Engineer: The target is a methyltransferase type 11 domain-containing protein from an unclassified Streptomyces.

Target sequence: MTDQFDQLAADWDTTRATGRDDPLCDAIARGGPLPAGPCLELGSGTGLFTPLLAAAFPTVISLDLSERMLRQAAGRSPRRVRADASRLPFPDASVAAVAAIDMLLFPTETARVLAPEGVLLWINQLGEDGPLYLPADDVAAALPGSWQATEAAAGWGSWAILRRT

Starting nanobody, numbered sequentially like the target: QVQLVESGGGLVQAGGSLRLSCAASGFTFRISLAAWYRQAPGKEREWVAAITIKSARTKYADSVKGRFTISRDNAKNTVYLQMNSLKPEDTAVYYCYVLSLSDYWGQGTQVTVSA

In silico complex, binder last:
Amino acid sequence: MTDQFDQLAADWDTTRATGRDDPLCDAIARGGPLPAGPCLELGSGTGLFTPLLAAAFPTVISLDLSERMLRQAAGRSPRRVRADASRLPFPDASVAAVAAIDMLLFPTETARVLAPEGVLLWINQLGEDGPLYLPADDVAAALPGSWQATEAAAGWGSWAILRRT
Amino acid sequence: QVQLVESGGGLVQAGGSLRLSCAASGFTFRISLAAWYRQAPGKEREWVAAITIKSARTKYADSVKGRFTISRDNAKNTVYLQMNSLKPEDTAVYYCYVLSLSDYWGQGTQVTVSA
Repeated sequence: MTDQFDQLAADWDTTRATGRDDPLCDAIARGGPLPAGPCLELGSGTGLFTPLLAAAFPTVISLDLSERMLRQAAGRSPRRVRADASRLPFPDASVAAVAAIDMLLFPTETARVLAPEGVLLWINQLGEDGPLYLPADDVAAALPGSWQATEAAAGWGSWAILRRT
Repeated sequence: QVQLVESGGGLVQAGGSLRLSCAASGFTFRISLAAWYRQAPGKEREWVAAITIKSARTKYADSVKGRFTISRDNAKNTVYLQMNSLKPEDTAVYYCYVLSLSDYWGQGTQVTVSA
């Protein structure tokens, strides 16, 4: 029973990628310059969006709490870490970008691991319909320090890129 | 506990109509999207229609556009699929799908369209 529906969930992930790529693609295309360096993908799941991030960043490190999801991501995401995003296993100022796609915001850890020129990609594939949605201004206000957002709607969703000011 | 209860399937002659229902309960986080999928014997499962719950944006597979309508009643936490102008090729088990923080599937309801 569970295995049959797990297969249907994997097919839905493929459908969501087809219908839900627009916000991430649009952010990469229109969000302004992205710093060179490693991108940390939070809550990567099956790695559906990892190839899109890999087109924009030289290294993508996928992070998820679920070992099963990381195993399913093997063909899409070669660098996978099982960890809790509330305590990221990375040094201060060590990554160029954090990508949070339909993910909880972890303001302290996100700001900590980002290099001074680093960016947060805050992507909501279903925009306000998503249960974890926060407006870009709320994200900026929650991050330690001073941040500004570039944002747009795309497809059924929205994106914001947050940069220190 | 999360539960999805599907109803409304059955046998109908070609050209007829059916309305499927999927009642959702037990979610900690609100539902963001619901969809219907179908699987005919010996075929791969295919997506049919989707609706976003808060804003009611809809999308349909080409094979059902103009014949099927997805809707929801947020007061009842229920999603509907109105199926008109049914064809024998619509014969399948129809599954309700719901997205919150994770995805959830119903057990399926049989739709059989006779010539």

Analyst: All structures and outcomes here are computed, not measured, and real binding may differ.

Engineer: What does phenylalanine in place of the nanobody's Tyr97, in CDR3, do?

Analyst: The mutant scores about level with the start. Neither ring holds a steady target contact. The nanobody's Ser32 gains a hydrogen bond to the backbone of target Asp129, without evident benefit. Tyr97 stays.

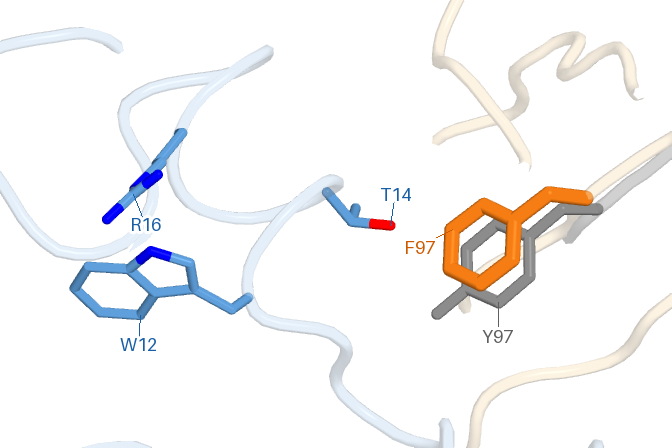
Phenylalanine in place of Tyr97 near target Trp12, Thr14 and Arg16, with the old side chain gray, the new one orange and target residues blue. Here and below, any dashes link polar atoms that lie close in one sampled model; the text follows the consensus of the predictions, so the two can differ.

Engineer: And tyrosine in place of Ser32, in CDR1?

Analyst: Predicted binding is stronger. Serine only grazes the target, whereas tyrosine rests against its loop residues Gly130 and Pro131, whose exposed surfaces plausibly suit a flat ring. The pose also shifts: the nanobody's Arg30 and Lys54 lose some hydrogen bonds to that loop, Thr52 gains one to target Asp129, and CDR3 reaches target Arg20. This becomes the parent sequence, the design to beat.

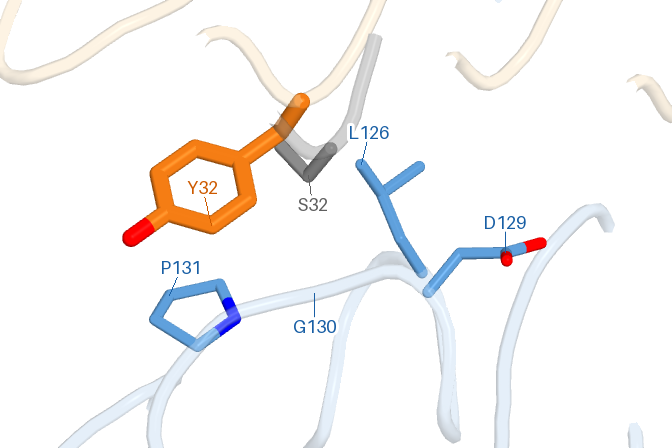
Tyrosine in place of Ser32, with target Leu126, Asp129, Gly130 and Pro131.

Engineer: What about glutamate in place of Leu33, next door?

Analyst: Predicted affinity falls sharply. Leucine nestles against the target's Leu126 and Trp156, while the mutant has no reliable docked position. Burying a charge against that greasy patch is probably costly, so Leu33 remains.

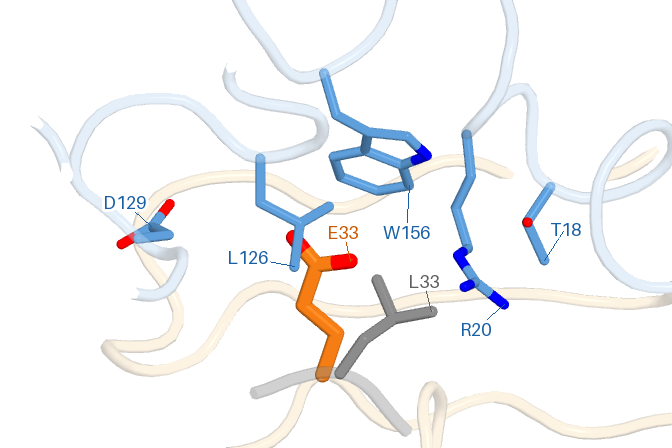
Glutamate in place of Leu33, laid onto the parent's pose, with target Leu126, Asp129 and Trp156.

Engineer: How does isoleucine in place of Lys59, in CDR2, fare?

Analyst: It scores far below the parent sequence. Lysine lies against target Trp156, but with isoleucine the binding arrangement is uncertain. A short, branched chain may fit the indole ring less well than a long, flexible, positive one. Lys59 is kept.

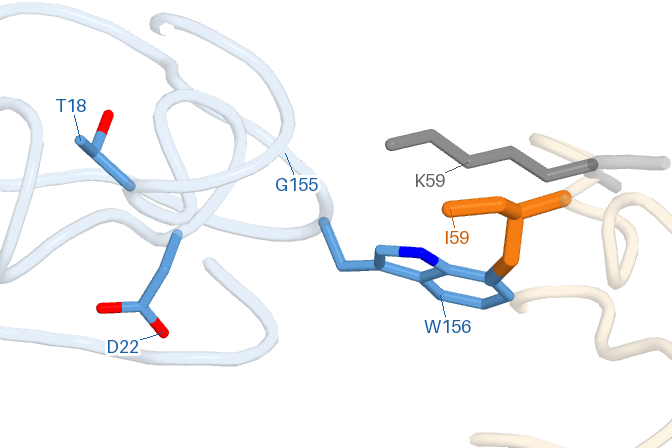
Isoleucine in place of Lys59, with target Thr18, Asp22, Gly155 and Trp156.

Engineer: And tryptophan in place of Arg57, also in CDR2?

Analyst: Predicted binding is much weaker. Arginine forms a salt bridge with target Asp129, hydrogen-bonds to the backbone of target Leu126 and Trp156, and leans on Trp156. The mutant cannot be placed with confidence, probably because tryptophan cannot reproduce that polar network. Arg57 stays.

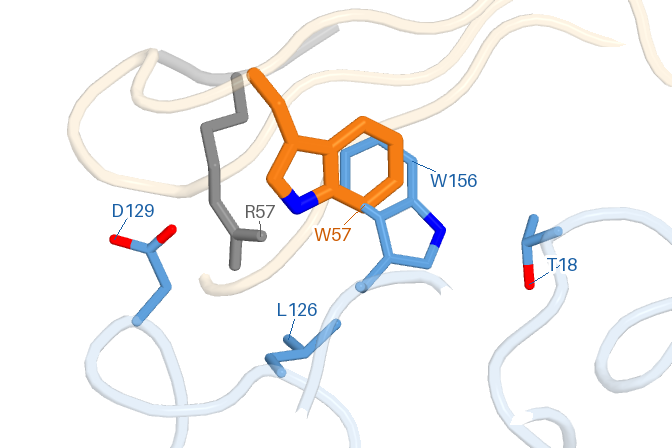
Tryptophan in place of Arg57, laid onto the parent's pose, with target Leu126, Asp129 and Trp156.

Engineer: What happens with asparagine in place of Tyr32?

Analyst: Predicted affinity falls. The small amide only brushes the target loop that tyrosine covers at Gly130 and Pro131. The pose moves, and the nanobody's Tyr97 loses hold of target Thr14 and Arg20. Tyr32 is retained.

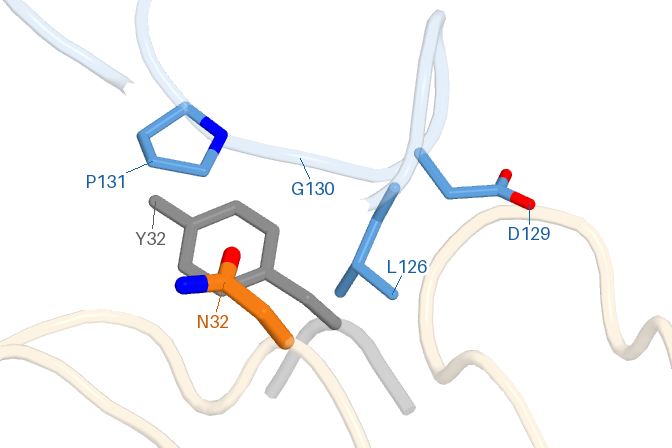
Asparagine in place of Tyr32, with target Leu126, Asp129, Gly130 and Pro131.

Engineer: How about aspartate in place of Leu99, in CDR3?

Analyst: This mutant scores above the parent sequence. Leucine merely rests against Arg20, on a target helix, whereas aspartate forms a salt bridge with it. Complementing that positive charge likely explains the gain, and Asp99 joins the parent sequence.

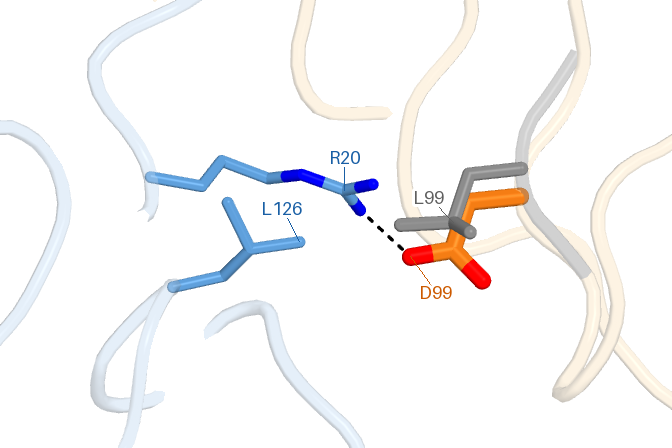
Aspartate in place of Leu99, with target Arg20 and Leu126.

Engineer: In this background, what does phenylalanine in place of Tyr97 do?

Analyst: Predicted binding is essentially unchanged. Tyrosine here hydrogen-bonds to target Arg20, while phenylalanine makes no lasting contact, and the nanobody's Lys54 gains a hydrogen bond to the backbone of target Glu128. The hydroxyl seems dispensable, but the replacement is not adopted.

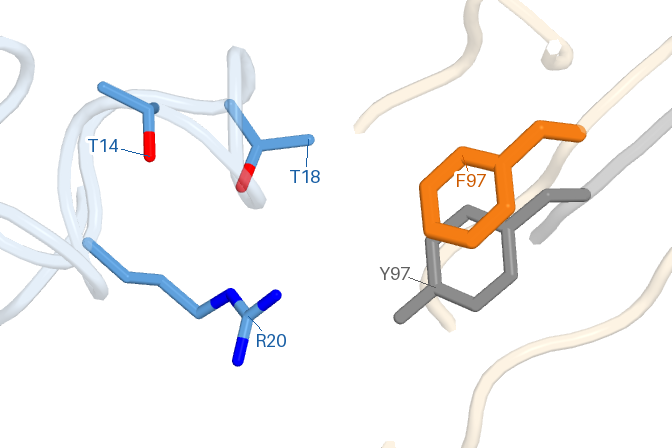
Phenylalanine in place of Tyr97, with target Thr14, Thr18 and Arg20.

Engineer: And phenylalanine in place of Tyr32?

Analyst: The two score about the same. Both rings cover target Gly130 and Pro131, suggesting that the ring matters more than the hydroxyl. The parent sequence keeps tyrosine.

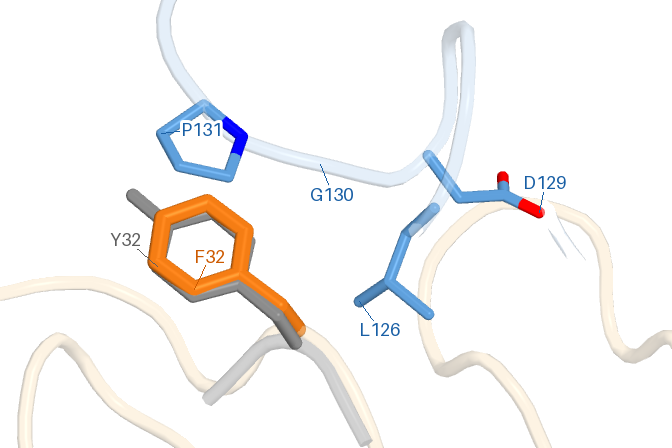
Phenylalanine in place of Tyr32, with target Leu126, Asp129, Gly130 and Pro131.

Engineer: What comes of glycine in place of Ala56, in CDR2?

Analyst: Predicted affinity rises. Neither residue steadily touches the target, and the nanobody's Tyr97 loses its hydrogen bond to target Arg20, so the contacts don't explain it. Glycine might ease the backbone turn between the nanobody's Ser55 and Arg57. Gly56 is carried forward.

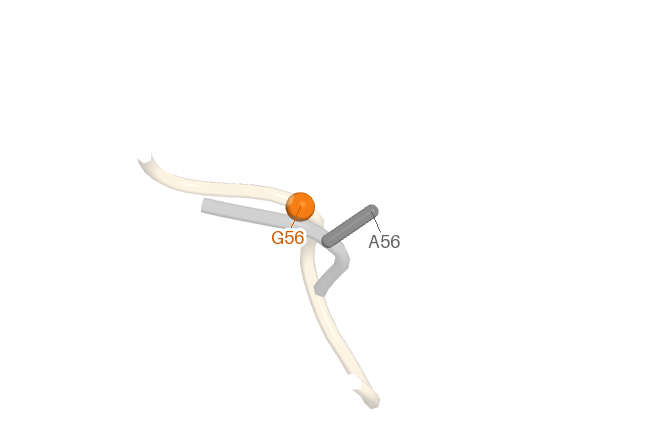
Glycine in place of Ala56, with no target residue close enough to draw.

Engineer: What if we now put leucine in place of Asp99?

Analyst: Predicted binding is weaker. The salt bridge to target Arg20 disappears, and leucine only skims target Arg16 and Leu126. The pose shifts, costing the nanobody's Trp47, Tyr97 and Leu101 some packing. This supports the value of the charge pair, and Asp99 stays.

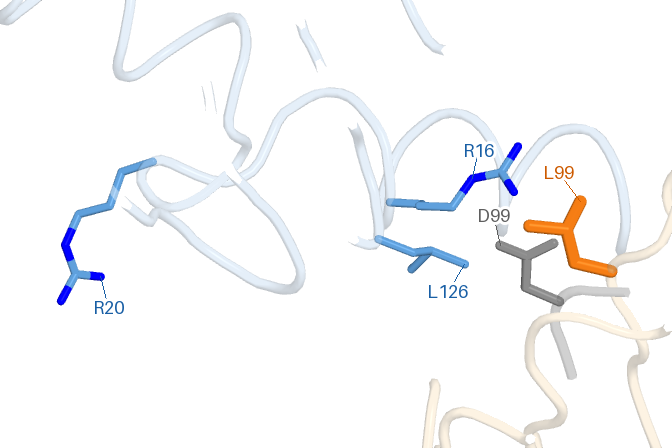
Leucine in place of Asp99, with target Arg16, Arg20 and Leu126.

Engineer: And glycine in place of Ser102, in CDR3?

Analyst: Predicted affinity holds steady. Neither residue engages the target consistently, so there is apparently little to lose. Serine remains.

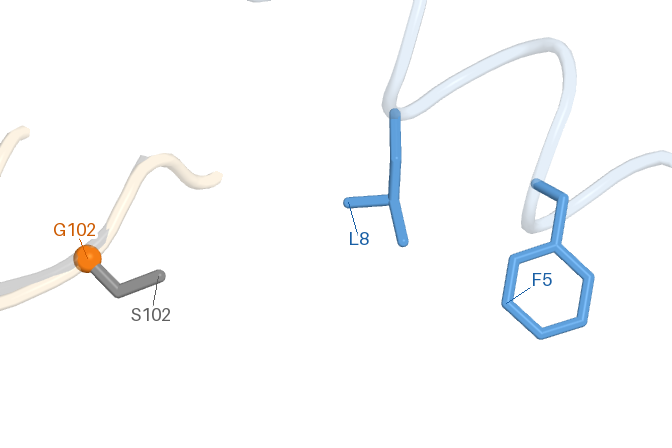
Glycine in place of Ser102, with target Phe5 and Leu8.

Engineer: What about tryptophan in place of Thr58, in CDR2?

Analyst: It scores on a par with the parent sequence. Despite its bulk, tryptophan only grazes target Trp156, as threonine does. The nanobody's Tyr97 comes off target Thr14 at no apparent cost. Thr58 is kept.

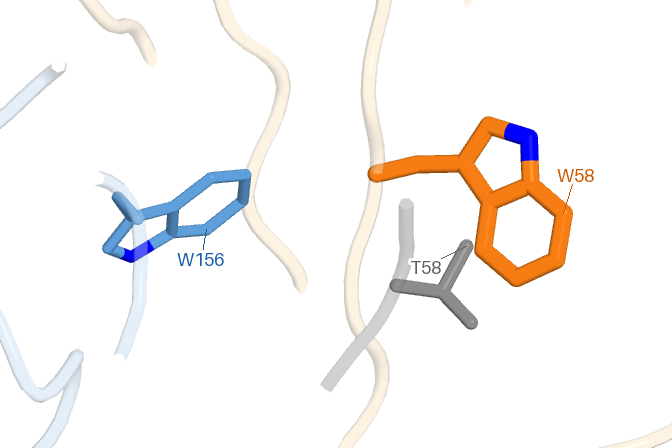
Tryptophan in place of Thr58, with target Trp156.

Engineer: How does aspartate in place of Tyr32 do?

Analyst: The mutant scores below the parent sequence. Like serine and asparagine, aspartate makes only glancing contact where tyrosine covers target Gly130 and Pro131. In a shifted pose, the nanobody's Arg30, Tyr37 and Lys54 gain hydrogen bonds to the target backbone, while its Tyr97 and Leu101 lose packing. The new bonds seem not to make up for the ring, so Tyr32 stays.

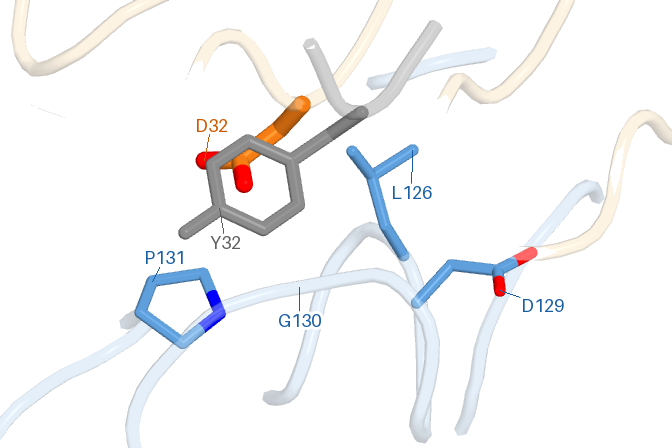
Aspartate in place of Tyr32, with target Leu126, Asp129, Gly130 and Pro131.

Engineer: And isoleucine in place of Arg57?

Analyst: Predicted affinity falls steeply. Isoleucine still lies against target Trp156, but the salt bridge to target Asp129 and the backbone hydrogen bonds are gone. Taken with the tryptophan result, this suggests that hydrophobic contact alone is insufficient here. Arginine is retained.

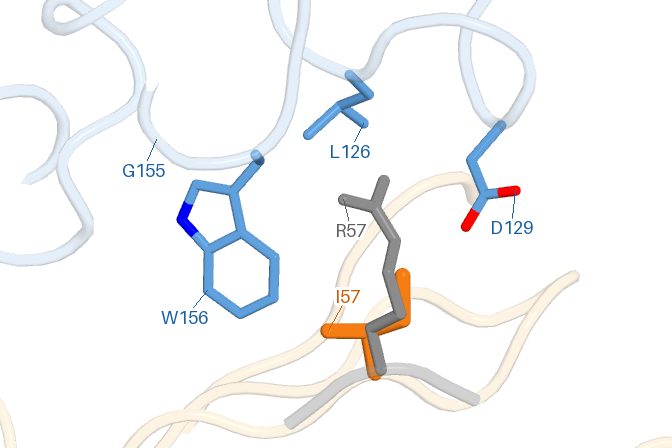
Isoleucine in place of Arg57, with target Leu126, Asp129, Gly155 and Trp156.

Engineer: What does arginine in place of Ser102 do?

Analyst: Predicted binding is about the same. Serine has no steady contact, and arginine sits near the like charge of target Arg68 without an evident penalty, perhaps because it can swing away. Ser102 stays.

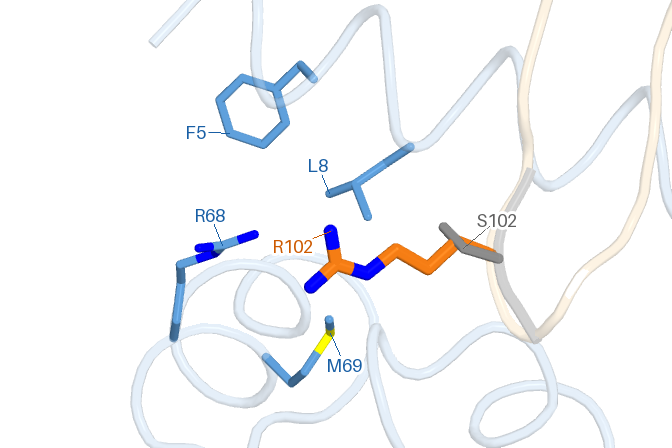
Arginine in place of Ser102, with target Phe5, Leu8, Arg68 and Met69.

Engineer: Which design comes out best overall?

Analyst: The one combining Tyr32, Gly56 and Asp99. It scores far above the start, and its interface is predicted with confidence.

Final sequence: QVQLVESGGGLVQAGGSLRLSCAASGFTFRIYLAAWYRQAPGKEREWVAAITIKSGRTKYADSVKGRFTISRDNAKNTVYLQMNSLKPEDTAVYYCYVDSLSDYWGQGTQVTVSA

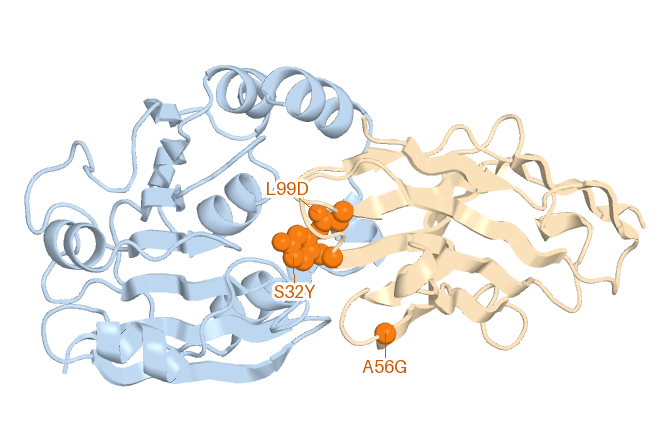
The final complex, with the target pale blue, the nanobody pale orange and side chains that differ from the start as orange spheres.

Engineer: So what does this target want from a binder?

Analyst: The predictions favor a close fit around the target's Leu126, Asp129 and Trp156. On the nanobody, that means hydrophobic Leu33, long-chained Lys59, and Arg57 for its salt bridge and backbone hydrogen bonds, with Thr52 and Ser55 also bonding to target Asp129. They favor an aromatic ring at nanobody position 32 over target Gly130 and Pro131, a negative charge at 99 facing target Arg20, and glycine at 56, for less certain reasons.

The nanobody's framework residues Tyr37, Arg45, Trp47 and Trp105 cover the target's Trp12, Thr14, Ala17 and Thr18, though no mutant tests them. Nanobody positions 58, 97 and 102 tolerate the replacements tried. The predictions argue against small polar residues at 32, glutamate at 33, hydrophobic replacements at 57, isoleucine at 59 and leucine at 99.